Interviewer: The target is a STAS-like domain-containing protein from Alphaproteobacteria: MVITVLDHVPHCYTPQDGTVILALLRPAFARGQRITLSFSGVSDVPSSFINASLVPFVQAYGADWVKAHLVLTGVTRQVADMVRRCFANAERILEAA

The starting nanobody, numbered sequentially along its chain, is: QVQLVESGGGLVQAGGSLRLSCAASGFTISSYNMWWYRQAPGKEREWVAAIDPFWGDSWYADSVKGRFTISRDNAKNTVYLQMNSLKPEDTAVYYCNVVVAIDPREEYDYWGQGTQVTVSA

This is the structural model for those sequences.
């Protein structure tokens, strides 16, 4: 299924924006479904948005599972780099715990 | 038109190895996420392995990690699943899968016909 971020939030600035996206993804991931998440029209995102929208699933399912079930499209270089950075940090924290 | 054709399945004894192939046409595999799934009789289809250009690597279900390897040959437009140390629990029909996303709102999900893998005790 495809979820287009800007269909559900006006922008990707805050953790609150991120929790809207988290809530859309949660039921599908709970069923083991793959999701295509489109960042079309989004130039950049802060880490707080990614940490609120995606990182909780890394903690719940592990990074490998999330990477295999989440297809990212319409990403700029900044968005792609922010996602990779936030996942890498979440993975590091899980390894230390 | 997008097509995926799996081959390489068969009957093998426990502890043996098989290499599955997925020949793709209608798209270039290097730019797309590709998956292997399997379905045992009476069970739901389950994810086995993925290869993802965004992360630049491959991922495996816990049940096959360390035994199975997904790879691709871009020149042959083919994805492989090397299956080692096979167990009877690996008996299933194995499917190759690609998602072709048309940003921002469309995607098309393509599946091969499947190839049977049977692992005898």
């Amino acid at each position: 299924m495809v979820i287009t971020v800007l269909d559900h939030v006006p922008h990707c600035y805050t953790p609150q924006d991120g929790t809207v996206i988290l809530a859309l993804l949660r039921p599908a991931f709970a069923r083991g479904q793959r999701i295509t998440l489109s960042f079309s029209g989004v130039s950049d995102v802060p880490s707080s948005f990614i940490n609120a929208s995606l990182v909780p699933f890394v903690q719940a399912y592990g990074a490998d599972w999330v990477k295999a079930h989440l297809v990212l499209t319409g990403v700029t270089r900044q968005v792609a780099d922010m996602v990779r950075r936030c996942f890498a940090n979440a993975e590091r924290i899980l390894e230390a715990a | 038109q997008v097509q995926l054709v799996e081959s390489g399945g068969g009957l093998v004894q426990a502890g043996g190895s098989l290499r599955l192939s997925c020949a793709a046409s209608g798209f270039t595999i290097s730019s797309y996420n590709m998956w292997w799934y399997r379905q045992a009789p009476g069970k739901e289809r389950e994810w086995v392995a993925a290869i993802d250009p965004f992360w630049g690597d491959s991922w495996y279900a816990d049940s096959v990690k360390g035994r199975f390897t997904i790879s691709r040959d871009n020149a042959k437009n083919t994805v492989y699943l090397q299956m080692n140390s096979l167990k009877p629990e690996d008996t299933a029909v194995y499917y190759c899968n690609v998602v072709v996303a048309i940003d921002p709102r469309e995607e098309y999900d393509y599946w091969g016909q499947g190839t049977q893998v049977t692992v005898s005790a």

Designer: All structures and binding changes here are computed predictions, not laboratory measurements.

Interviewer: What does D52S do in the binder's CDR2?

Designer: Predicted binding is improved. Asp52 only grazes the target's Lys67 and Leu70, and serine makes no lasting contact, so the contacts don't explain the gain. Removing a poorly paired charge may help. This mutant becomes the parent.

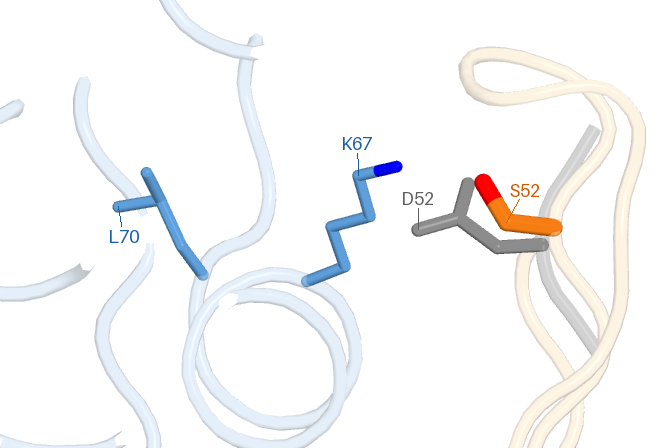
D52S beside target Lys67 and Leu70, with the old side chain gray, the new one orange and target residues blue. These views use one predicted model apiece and draw its polar contacts as dashes; some don't hold up in repeat predictions, and the text doesn't count them.

Interviewer: How about P104G, in CDR3?

Designer: It ranks lower. Glycine keeps proline's backbone hydrogen bond to target Thr4, but the binder's neighbouring Asp103 loses its hydrogen bonds to target Ser38, Ser40 and Thr73. Proline's rigid ring probably helps position that aspartate.

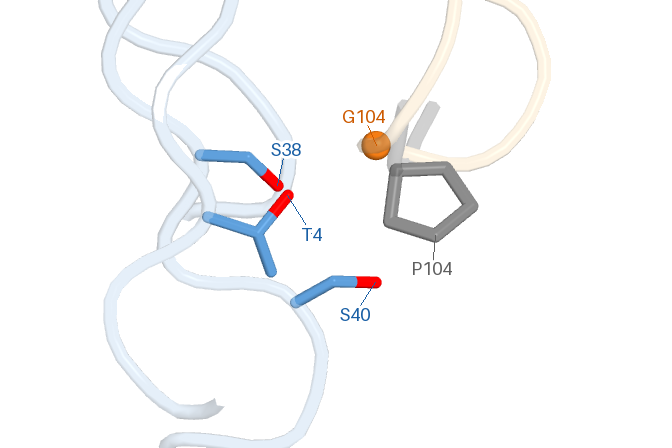
P104G with target Thr4, Ser38 and Ser40.

Interviewer: What happens with W35L, in CDR1?

Designer: Predicted binding is greatly reduced. Trp35 lies against the target's Arg34 and Val71 and hydrogen-bonds to its Ala68 backbone. Leucine has neither the broad ring nor a side-chain donor, which may be the reason, though the mutant cannot be placed reliably on the target.

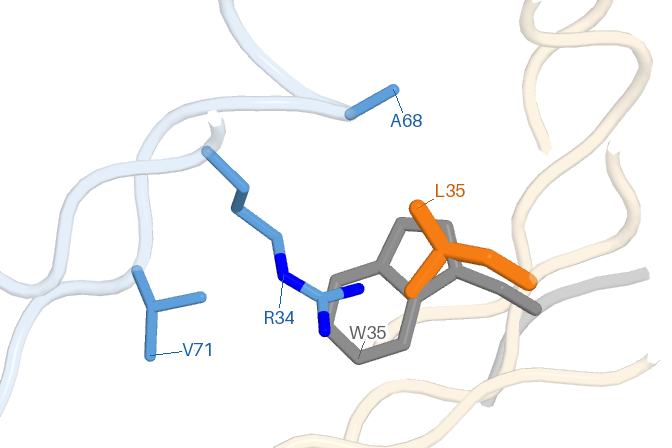
W35L with target Arg34, Ala68 and Val71.

Interviewer: And E106V, in CDR3?

Designer: Predicted affinity is lower. Either side chain just brushes target Val2. Nearby, binder Pro104 gains contact with target Ser40, while binder Asp103 loses its hydrogen bonds. That suggests an indirect effect through the shape of the loop.

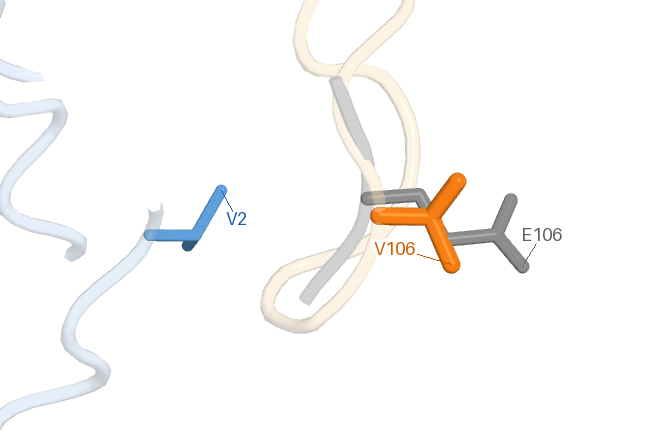
E106V beside target Val2.

Interviewer: How does F54W fare in CDR2?

Designer: It ranks far lower. Phe54 nestles among the target's Leu72, Ala80, Val83 and Arg84, with its backbone hydrogen-bonded to that arginine. Tryptophan may be too bulky for this largely hydrophobic site, but there is no dependable model of the complex to confirm it.

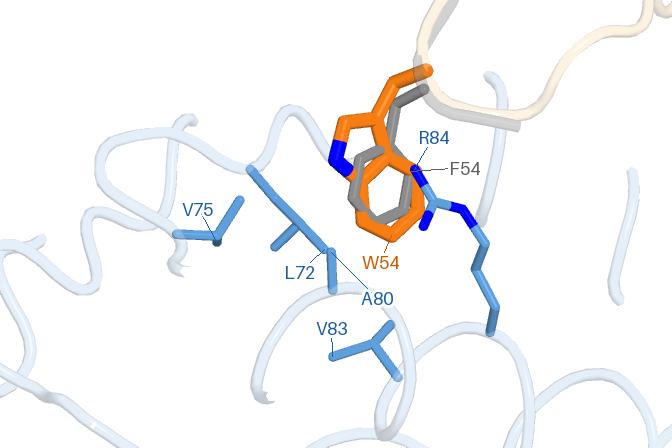
F54W among target Leu72, Ala80, Val83 and Arg84.

Interviewer: What about editing Asp103 itself, with D103Y?

Designer: Predicted binding is sharply reduced. Aspartate hydrogen-bonds to the target's Ser38, Ser40 and Thr73, whereas tyrosine bonds to and rests on Ser40 alone. A compact carboxylate seems much better suited to this cluster of hydroxyls.

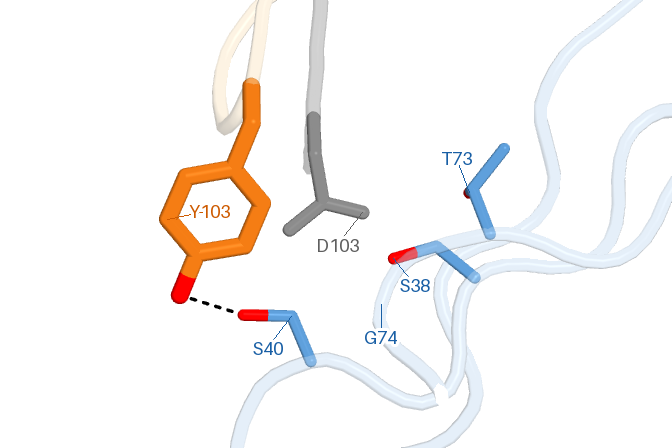
D103Y with target Ser38, Ser40 and Thr73.

Interviewer: And R105Q, further along CDR3?

Designer: This mutant ranks far below the parent. Arg105 forms a salt bridge with target Asp7, which neutral glutamine hardly reaches. The hydrogen bonds of binder Asp103 disappear too, so the bridge may help anchor the loop.

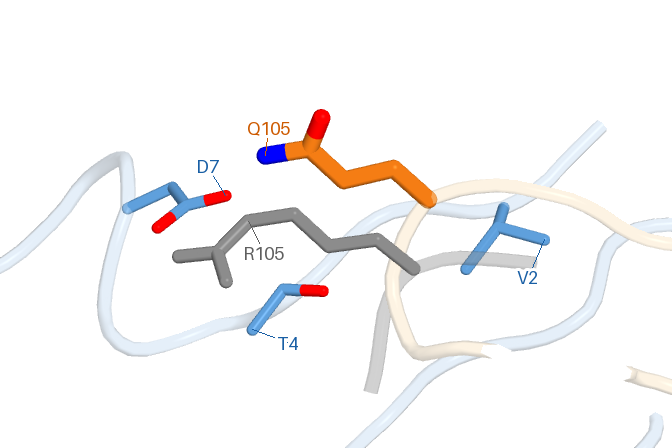
R105Q with target Val2, Thr4 and Asp7.

Interviewer: What does D103H give?

Designer: Lower predicted affinity. Histidine finds no stable contact to replace aspartate's bonds to target Ser38, Ser40 and Thr73. Being able to hydrogen-bond is apparently insufficient without a suitable shape or charge.

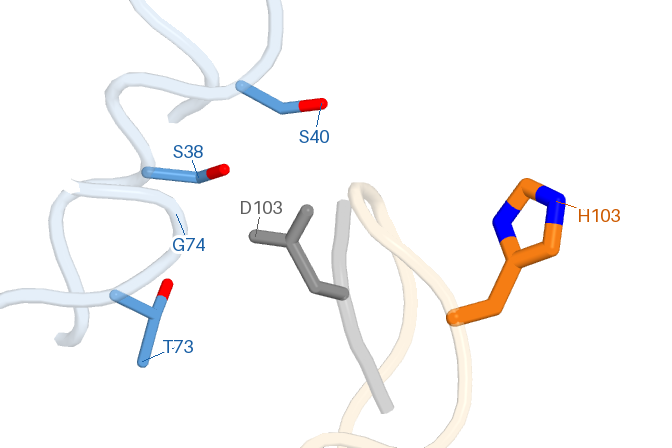
D103H with target Ser38, Ser40 and Thr73.

Interviewer: Back in CDR2, what about A50W?

Designer: It ranks much lower. Ala50 sits against target Ala68, a close fit between small side chains that probably leaves no room for an indole ring. That remains an inference, since the mutant's placement is uncertain.

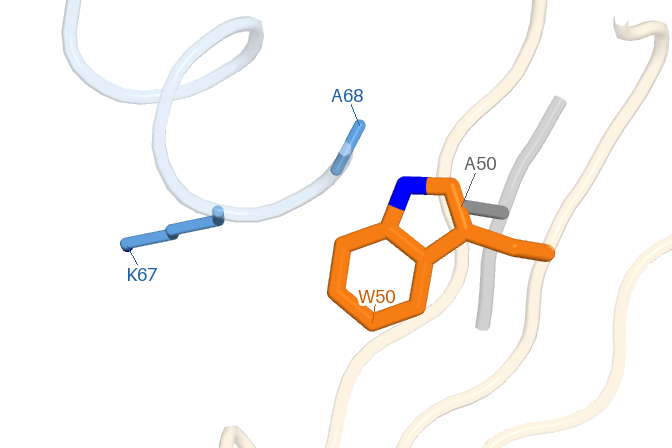
A50W beside target Lys67 and Ala68.

Interviewer: What comes of V99L, in CDR3?

Designer: Predicted affinity is higher. Valine only skims the target's Arg34 and Thr36, while leucine settles against Val71 on a target strand. Binder Asp103 also gains packing against target Thr73. The extra reach plausibly completes a hydrophobic contact, and the parent now carries D52S/V99L.

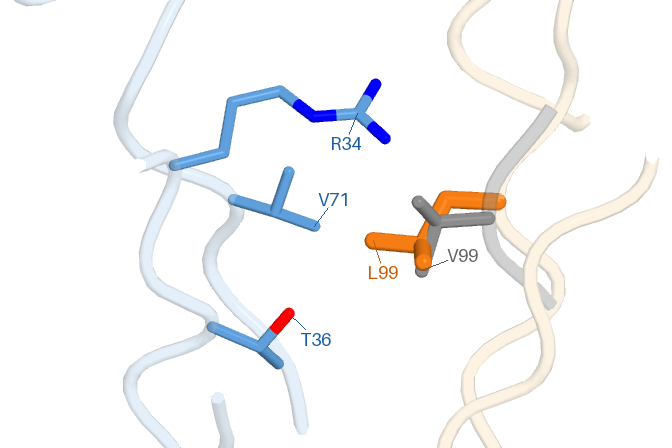
V99L with target Arg34, Thr36 and Val71.

Interviewer: How does R105M compare with that parent?

Designer: Predicted binding is heavily reduced. Methionine is long like arginine but uncharged, and it holds no steady contact with the target. The salt bridge to target Asp7 goes, and once more binder Asp103 loses its hydrogen bonds.

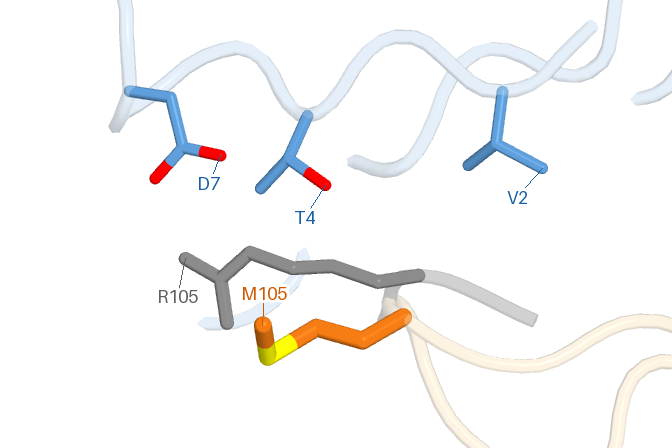
R105M with target Val2, Thr4 and Asp7.

Interviewer: And R105Y?

Designer: Predicted binding is essentially unchanged. Tyrosine replaces the salt bridge with a hydrogen bond to target Asp7 and lies against both that residue and target Thr4. Binder Asp103 keeps its bonds. Engaging the target's aspartate thus seems to matter more than carrying a positive charge. The parent retains arginine.

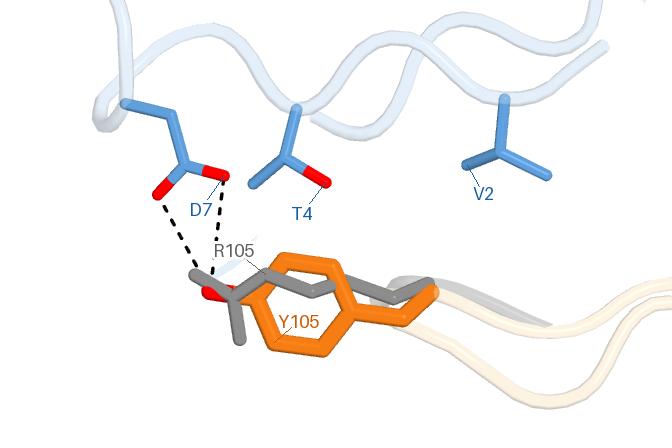
R105Y with target Val2, Thr4 and Asp7.

Interviewer: What does F54L do?

Designer: It ranks lower. Leucine preserves the contact with target Leu72 and the backbone bond to target Arg84, but gives up packing against Ala80, Val83 and Arg84 on the target's helix. It appears too small to span the site as phenylalanine does.

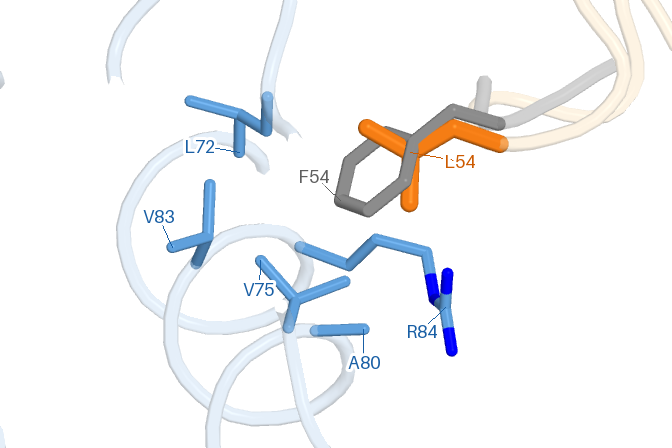
F54L among target Leu72, Ala80, Val83 and Arg84.

Interviewer: What about E107R, in CDR3?

Designer: Predicted affinity is far lower. Glu107 lies along the target's Met1 and Val2, hydrogen-bonding to the Met1 backbone and to target Thr36. Arginine rests on target Thr73 instead, and binder Asp103 loses its bonds. Swapping a hydrogen-bond acceptor for a long, positive donor likely releases another loop anchor.

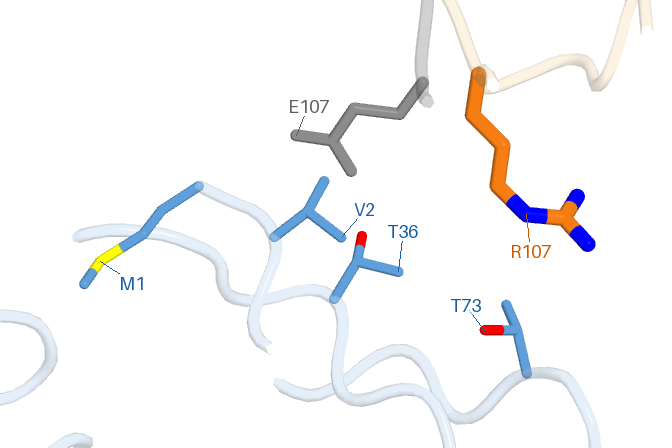
E107R with target Met1, Val2, Thr36 and Thr73.

Interviewer: And E107Y at the same position?

Designer: That also ranks far lower. Tyrosine touches the target's Val2, Thr36 and Thr73 and hydrogen-bonds to the last. These contacts apparently cannot make up for losing glutamate's bonds to target Met1 and Thr36, along with those of binder Asp103.

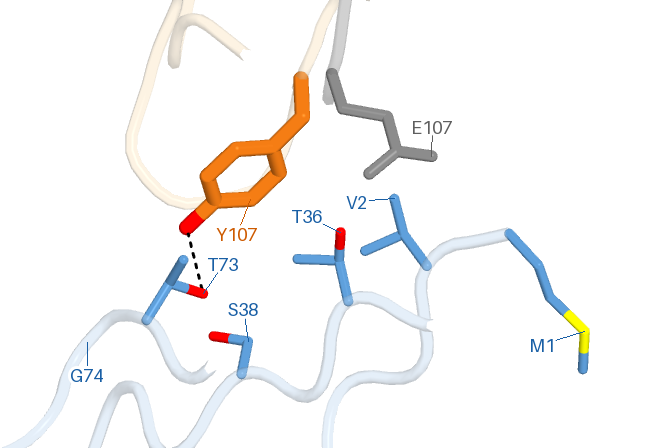
E107Y with target Met1, Val2, Thr36 and Thr73.

Interviewer: Where does P104V land?

Designer: It ranks below the parent. Valine keeps the backbone bond to target Thr4 and adds contact with target Ser40, but binder Asp103 lets go of both target serines. Binder Leu99 shifts from target Val71 to Arg34, while binder Tyr37 and Trp59 gain packing on target Arg34 and Ala68, respectively. As with glycine, losing proline seems to unsettle the loop.

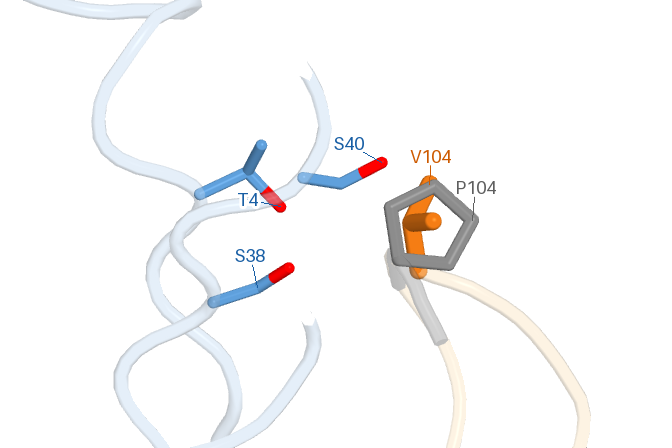
P104V with target Thr4, Ser38 and Ser40.

Interviewer: What happens with R105N?

Designer: Predicted binding is reduced. The shorter asparagine trades the bridge to target Asp7 for hydrogen bonds to target Thr4 and Ser38. Binder Pro104 gains backbone bonds to the target's Ser38 and Thr73 and contact with its Gly74, while binder Asp103 loses its bonds. This rearranged network looks like a poorer substitute.

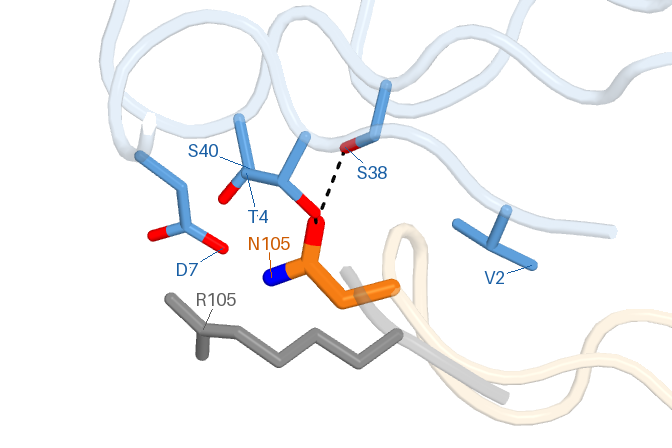
R105N with target Thr4, Asp7 and Ser38.

Interviewer: How about W59N, in CDR2?

Designer: It ranks far higher. Tryptophan leans on Asp64 and Lys67 of a target helix, and asparagine keeps both contacts while adding a hydrogen bond to Asp64. Around it, binder Asp57 gains a salt bridge to target Lys67, and binder Trp47 meets target Asp64. Binder Trp55 bonds to the target's Lys67 backbone, losing contact with its Arg84. A smaller polar residue may let its neighbours settle onto this charged patch. The edit joins the parent.

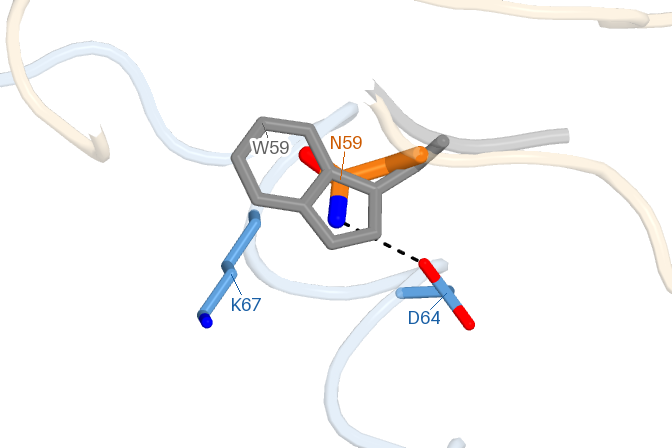
W59N beside target Asp64 and Lys67.

Interviewer: And N59S from there?

Designer: Predicted binding is about the same. Serine still touches target Asp64 but loses the hydrogen bond to it and the contact with target Lys67. The backbone of binder Tyr60 now bonds to that aspartate, perhaps compensating. Asparagine stays in the parent.

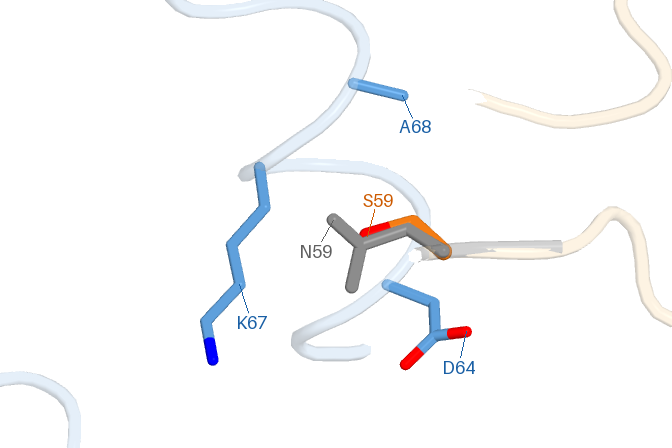
N59S with target Asp64, Lys67 and Ala68.

Interviewer: Which design ranks highest overall?

Designer: The one carried forward is D52S/V99L/W59N, with a confidently modelled interface and predicted binding much improved over the start. Its sequence is: QVQLVESGGGLVQAGGSLRLSCAASGFTISSYNMWWYRQAPGKEREWVAAISPFWGDSNYADSVKGRFTISRDNAKNTVYLQMNSLKPEDTAVYYCNVLVAIDPREEYDYWGQGTQVTVSA

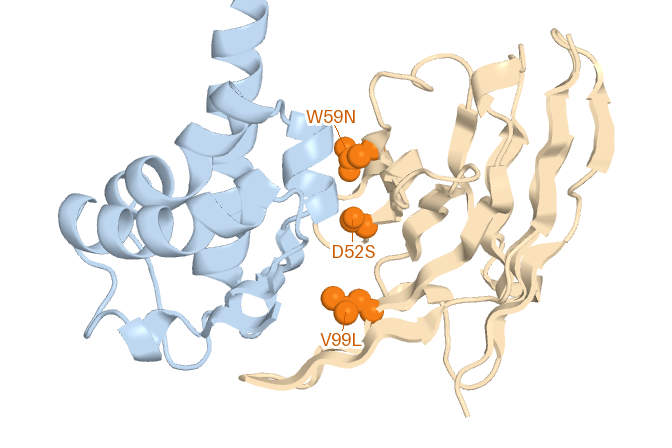
The final complex, with the target pale blue, the binder pale orange and the side chains changed by D52S/V99L/W59N as orange spheres.

Interviewer: So what does this target want from a binder?

Designer: The predictions favor closely sized hydrophobic residues: Trp35 and Leu99 against target Val71, little Ala50 opposite target Ala68, and Phe54 between target Leu72 and the helix bearing Val83. Beside target Asp64 and Lys67, they prefer a small polar residue at binder position 59, either asparagine or serine, and serine over aspartate at 52.

In CDR3, they favor Asp103 facing the target's hydroxyl cluster, apparently supported by the binder's Pro104, Glu106 and Glu107, with arginine or tyrosine at 105 to engage target Asp7. They argue against tryptophan at binder positions 50 or 54, shrinking the aromatics at 35 or 54, and loop edits that cost Asp103 its hydrogen bonds, even when new contacts appear in exchange.